Q: Which surface of the eukaryotic ribosomal protein uL11 does this minibinder cover?

Target: MPPKFDPNEIKVVYLRCTGGEVGATSALAPKIGPLGLSPKKVGDDIAKATSDWKGLKITVKLTIQNRQAQIEVVPSASALIIKALKEPPRDRKKQKNVKHCGNITFDEIVNIARQMRHRSLARELSGTIKEILGTAQSVGCNVDGRHPHDIIDDINSGALECPAS

Starting binder: PSEEEERNLFEVAEEAFEDGEYYDALELIYLFVREYGNSGNRRILRRARRIVRELARELGPYVPEARELERRLRRLQ

In silico complex, binder last:
């Protein structure tokens, strides 16, 4: 007699959460309980998998098969920028006001663009870089001490050459 | 099952938009359109068009891809 559900079937569930927190148990239970998973266990696994994103709103993709969930963070440009603002182990370890302050390097923008390339609408990396610069402007972050808009203008004019890849 | 995944992905994109995460919302709606854009759910597509129109207004000067997504959604039901 076949089971009521096929545990070998792959199911995908997306959810938003705050990194490092187990706050989505009520949203998890209806989606994963019928698939034979413990919402508490999966919630704990999400908190572990997202510990590098503590305090940030992120999207998580659950791939569920054989009563197990594989957890993948689906990074956003804003989350990557905010994480990069915290990454340098500087004298300001308790940085909390990244909304309208902060600065990252153009090299960091390019690295974020590479990470986002497969999800970008742009046809070339330079277009993805401009998308990330637009996100930096929205977050309130400068790039190499300049406003992101000025860097976008330099890319458009050819004054700043972007890597091809 | 794919209809459930379609609705789930759109709802996550809508949550990002409501949170003010406009680039994340744009990226999630782009993924939604790529994977499920030919779906027959007119209510979801109508909601998606509304969100992308607002994203195109907010982001369009520096992210022309928002306007392109808006045009692509208009060609769908």
């Amino acid at each position: 007699m076949p089971p009521k559900f096929d545990p070998n079937e792959i199911k995908v569930v997306y959810l938003r959460c705050t990194g490092g927190e187990v706050g989505a148990t009520s949203a998890l239970a209806p989606k994963i309980g019928p698939l034979g998973l413990s919402p508490k266990k999966v919630g704990d696994d999400i908190a572990k998998a997202t510990s590098d994103w503590k305090g940030l709103k992120i999207t998580v993709k659950l791939t569920i098969q054989n009563r197990q969930a594989q957890i993948e963070v689906v990074p956003s440009a804003s989350a990557l920028i905010i994480k990069a603002l915290k990454e340098p182990p500087r004298d300001r370890k308790k940085q909390k006001n990244v909304k309208h302050c902060g600065n990252i390097t153009f090299d960091e923008i390019v690295n974020i663009a590479r990470q986002m390339r497969h999800r970008s609408l742009a046809r070339e990396l330079s277009g993805t870089i401009k998308e990330i610069l637009g996100t930096a402007q929205s977050v309130g972050c400068n790039v190499d001490g300049r406003h992101p808009h000025d860097i976008i203008d330099d890319i458009n004019s050819g004054a700043l050459e972007c890597p091809a890849s | 099952p794919s209809e459930e995944e379609e609705r789930n992905l759109f709802e996550v994109a809508e949550e990002a938009f409501e949170d003010g995460e406009y680039y994340d919302a744009l990226e999630l709606i782009y993924l939604f359109v790529r994977e499920y854009g030919n779906s027959g759910n007119r209510r979801i597509l109508r909601r998606a068009r509304r969100i992308v129109r607002e994203l195109a207004r907010e982001l369009g000067p520096y992210v022309p891809e928002a306007r392109e997504l808006e045009r692509r959604l208009r060609r769908l039901q």

A: It covers a strand and the neighboring helices and loops. In binder helix 1, E5 and N8 hydrogen-bond to the strand's backbone at V12 and Y14, while L9, V12 and A16 pack along the target's Y14 to R16. In helix 2, D24 forms a salt bridge with target R16, Y23 rests on target S138, and Y30 on target L121. All structures and binding effects here are model predictions, not experimental findings.

Q: What does the first trial, Y62F, do?

A: It is computed to be neutral. Without its hydroxyl, this loop residue goes from grazing target Q137 to packing on target S138. The starting design remains the baseline.

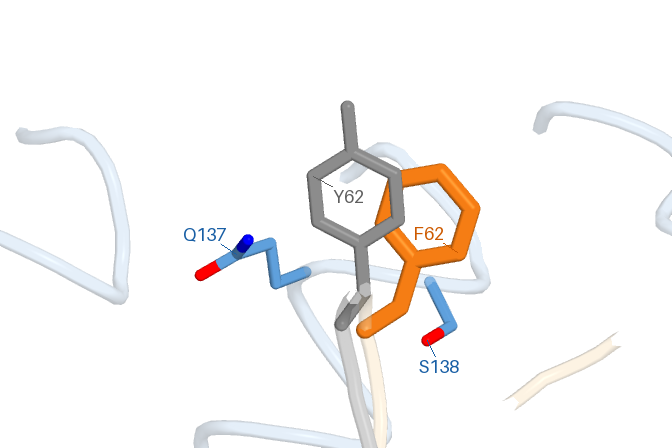
Y62F near target Q137 and S138, with the old side chain gray, the new one orange and target residues blue. Here and below, any dashes link polar atoms that lie close in one sampled model; the text follows the consensus of the predictions, so the two can differ.

Q: And P1G+G40A?

A: No change is computed. Position 1 only brushes target K11 as either proline or glycine, and loop position 40 has no lasting target contact before or after. Neither swap is kept.

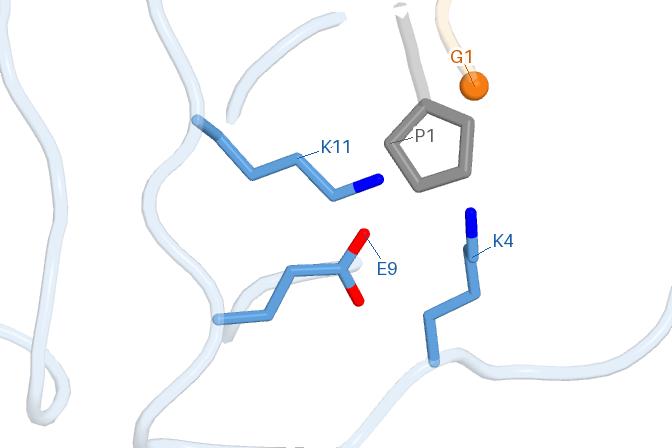
P1G with target K4, E9 and K11.

Q: How does D24E+V52I fare?

A: The pair is computed to be neutral and is set aside. The longer acid keeps the salt bridge to target R16 and adds packing on target S76, while position 52, in helix 3, stays off the interface. Binder E27 also gains packing on target M116, and binder L31 on target Y14, with no net benefit.

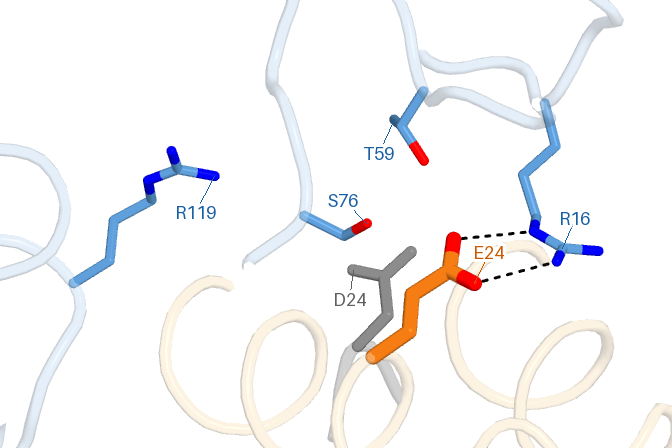
D24E with target R16, T59, S76 and R119.

Q: What about E5Q?

A: Predicted binding holds level. The amide loses the glutamate's backbone hydrogen bond and packing at target V12, and only skims target I10 to V12. That suggests the bond is dispensable. The baseline stands.

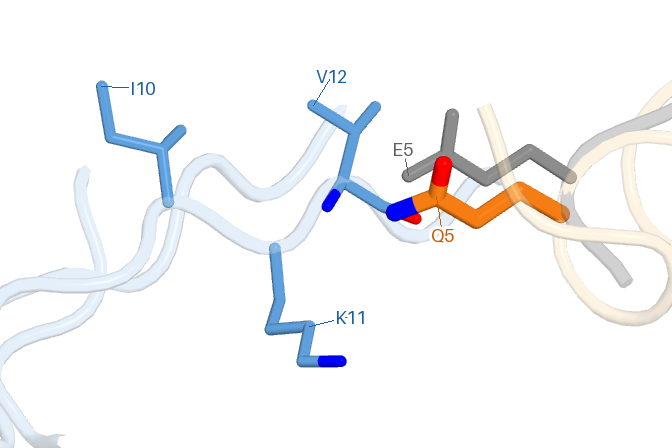
E5Q beside target I10, K11 and V12.

Q: What happens with D19N?

A: This swap is also computed to be neutral and is dropped. The helix 1 aspartate hardly reaches target K57, and asparagine has no persistent contact, so the charge probably contributes little. Binder L31 again settles on target Y14.

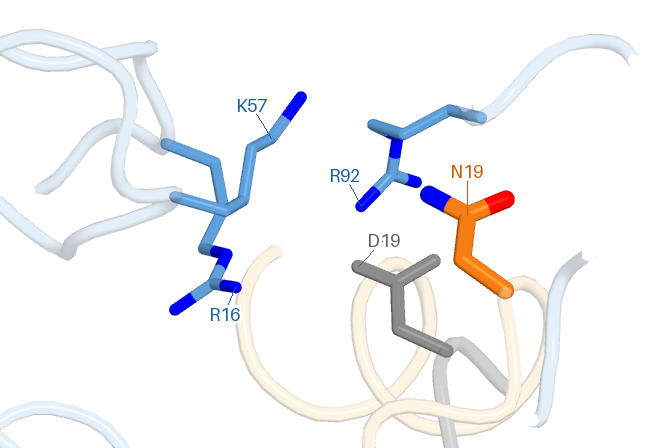
D19N with target R16, K57 and R92.

Q: How about E5Y+E65R?

A: Together they make no computed difference. Tyrosine packs on target K11 and V12 but gives up the backbone hydrogen bond. In helix 4, arginine replaces a like-charge pairing with target E131 by packing and a salt bridge. Binder Y23 gains a hydrogen bond to target S138, and the L31 contact recurs. Gains and losses may cancel, or each may matter little. Neither swap carries forward.

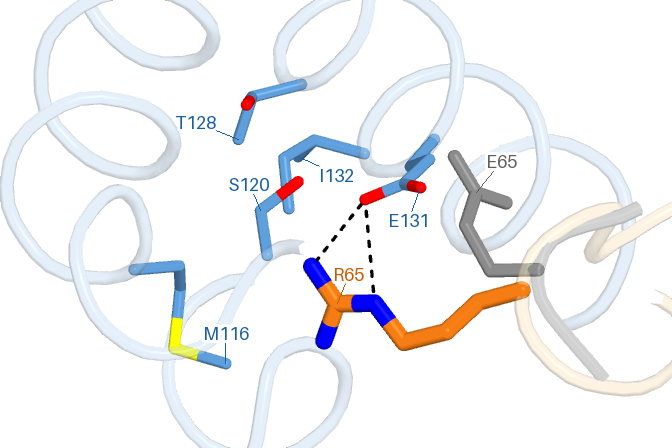
E65R with target M116, S120, T128, E131 and I132.

Q: What does E27M do?

A: It comes out neutral in the predictions. The helix 2 glutamate lightly touches target S76, A77, M116 and R119, while methionine lies just as loosely by target R119 to L121. Neither takes firm hold, and the baseline is unchanged.

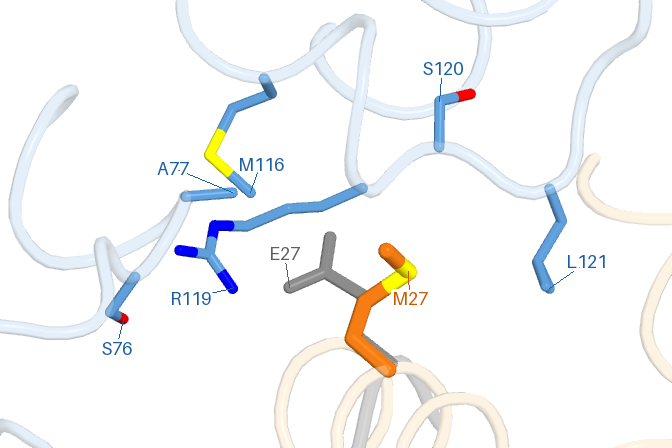
E27M among target S76, A77, M116, R119, S120 and L121.

Q: And L73F?

A: The computed result is level, so leucine stays. Neither side chain at this helix 4 position keeps contact with the target. Binder E27 picks up target M116, and the L31 contact returns, again without benefit.

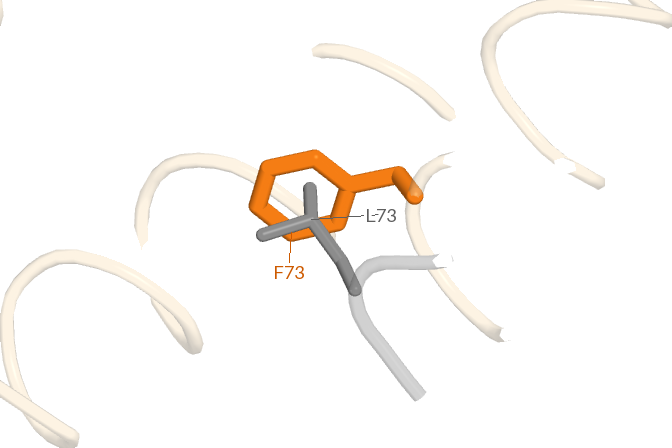
L73F, with no target residue near enough to draw.

Q: What comes of R34E?

A: The charge reversal is computed to be neutral and is not kept. The helix 2 arginine only grazes target H118, and glutamate has no stable contact, so little seems to be at stake.

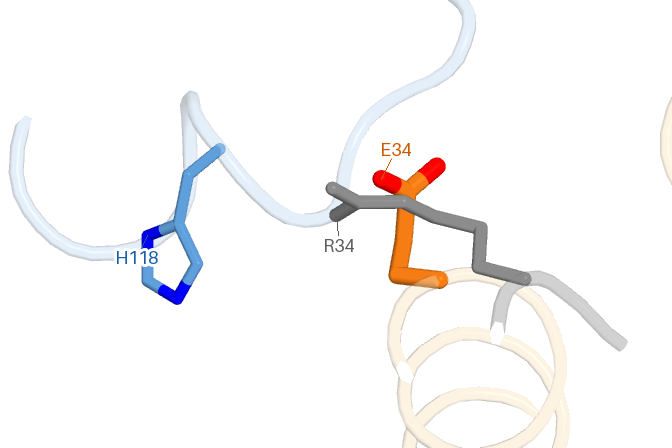
R34E with target H118.

Q: How does E21H do?

A: Predicted binding is about the same. The loop glutamate just brushes target R16, whereas histidine hydrogen-bonds to it and packs on target K57. The contacts don't explain why this brings no gain. The baseline keeps E21.

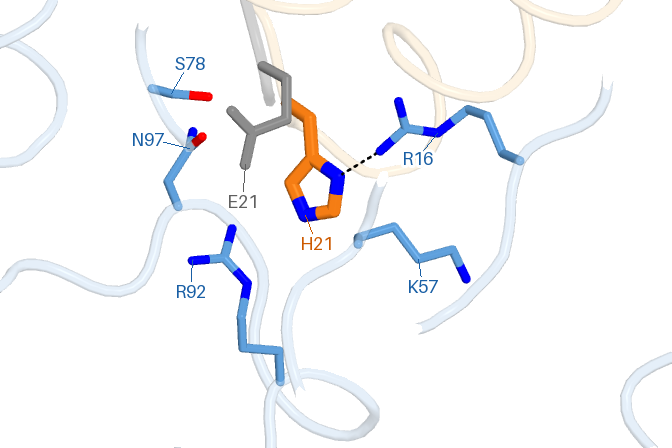
E21H with target R16, K57, S78, R92 and N97.

Q: What about L28A?

A: It is computed to be unfavorable and is discarded. The helix 2 leucine touches target T59 only lightly, and alanine loses even that. New salt bridges, from binder E11 to target K31 and binder D19 to target K57, do not compensate. The leucine's bulk may fill space at the interface or support the binder's own helices.

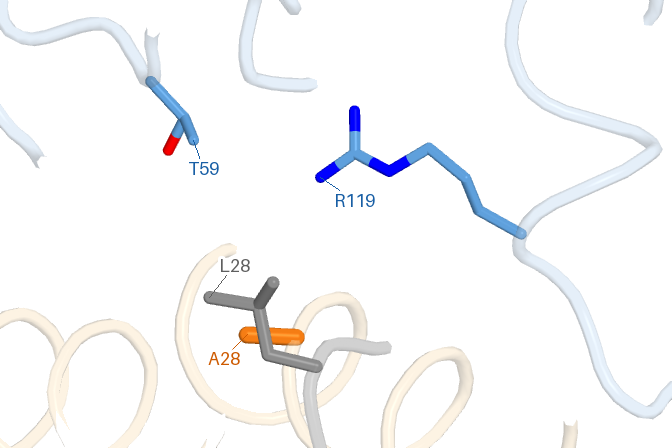
L28A with target T59 and R119.

Q: And N8H+E65I?

A: This pair is computed to be unfavorable, so the baseline stays. Histidine loses the asparagine's packing and backbone hydrogen bond at target Y14, barely meeting target V13 and Y14. Isoleucine removes the like-charge pairing and packs on target L121 and E131. The lost hydrogen bond is a plausible cause, but neither swap is tried alone.

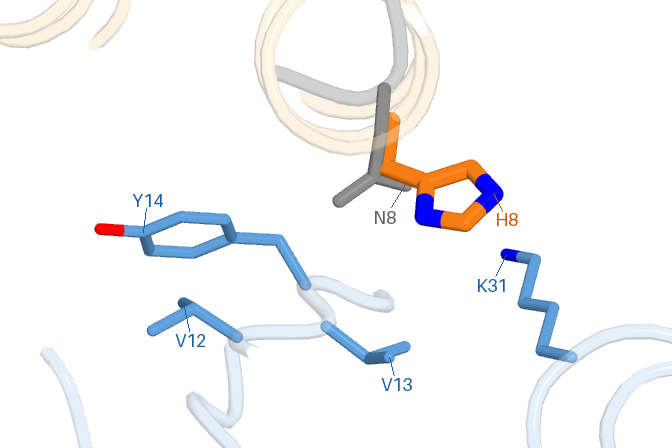
N8H with target V12, V13, Y14 and K31.

Q: What does Y23H do?

A: It is computed to be strongly favorable and becomes the baseline. Tyrosine packs on target S138, whereas histidine hydrogen-bonds to it and packs on target S78 and T135. Binder E15 also gains packing on target R16, and binder L31 on target Y14. The smaller polar ring probably fits better among these hydroxyl-bearing side chains. The hydrogen bond alone seems insufficient, since tyrosine makes one in the neutral E5Y+E65R trial.

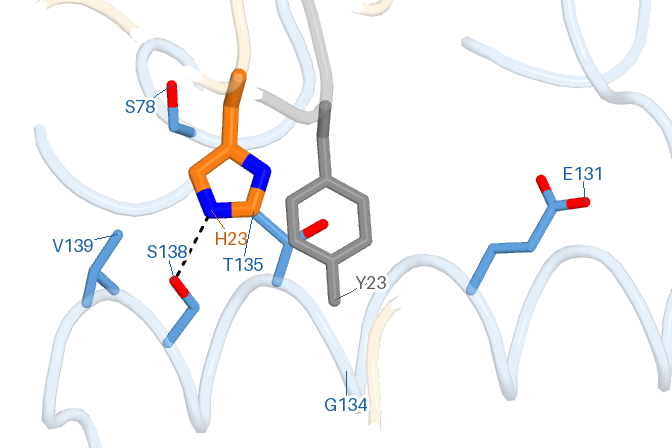
Y23H among target S78, E131, G134, T135, S138 and V139.

Q: How does Y30E+P61E fare on that baseline?

A: The pair is computed to be favorable, and both swaps carry forward. Position 30 gives up its packing on target R119 and L121, and binder R72 now packs on that leucine. Loop position 61 has no steady target contact either way. Also lost are binder E21's salt bridge to target R92, binder Y22's packing on target N97, and binder R34's hydrogen bond to the target H118 backbone. These contacts do not readily explain the gain, and neither swap can be credited alone.

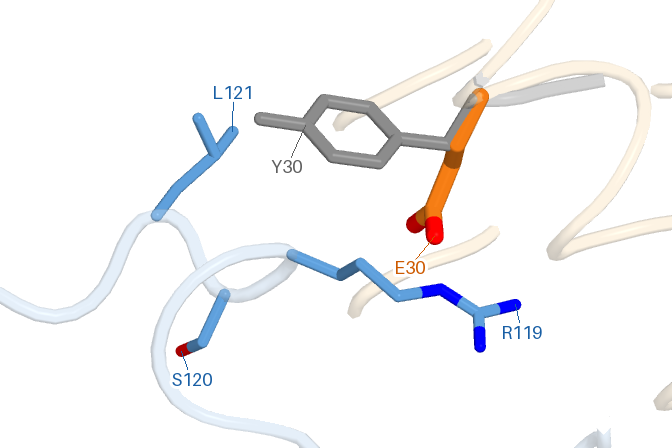
Y30E with target R119, S120 and L121.

Q: What does R34E do in this setting?

A: Once more, no change is computed. The arginine now skims target R119, and glutamate makes no lasting contact despite that nearby positive charge. The baseline keeps R34.

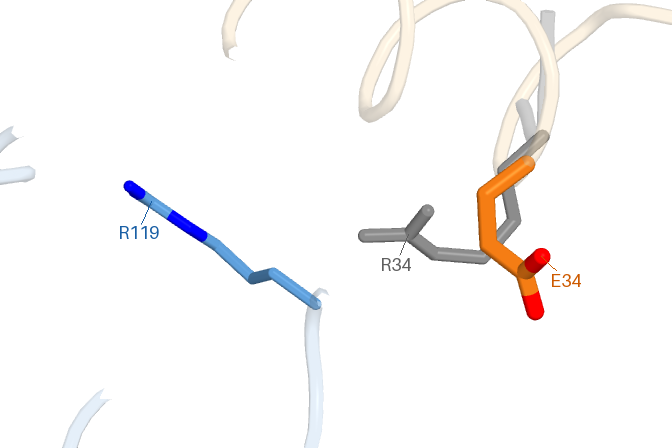
R34E with target R119.

Q: Which design is best overall?

A: The one carrying Y23H+Y30E+P61E. It is computed to be far more favorable than the start, and its interface is predicted with confidence.

Final binder: PSEEEERNLFEVAEEAFEDGEYHDALELIELFVREYGNSGNRRILRRARRIVRELARELGEYVPEARELERRLRRLQ

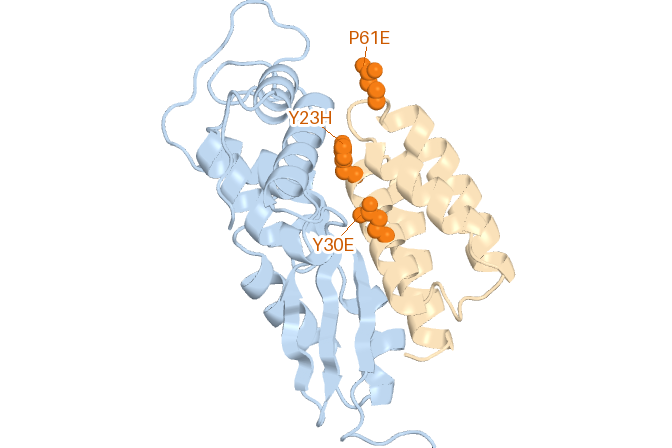
The final complex, with the target pale blue, the binder pale orange and the side chains that differ from the start as orange spheres.

Q: What does this target want from a binder?

A: The predictions most clearly favor a compact polar ring, histidine, at binder position 23, against target S78, T135 and S138. They also favor leucine's bulk at 28, by target T59, and glutamates at 30 and 61 as a pair.

Along the target strand, the best model uses asparagine at binder position 8 for a backbone hydrogen bond, and nonpolar L9, V12, A16 and L31 to cover target Y14 and R16. Position 24 pairs an acid with target R16, and either length appears tolerated. Binder E27 meets target S76 and A77, binder Y62 rests on target Q137 and H149, and binder R72 on target L121, though their individual worth is unproven.

The predictions argue against shrinking L28 to alanine and against N8H+E65I. They give little reason to chase extra contacts at positions 5, 21 or 65, or to reverse the charge at 34: an added salt bridge or hydrogen bond does not by itself mean stronger predicted binding.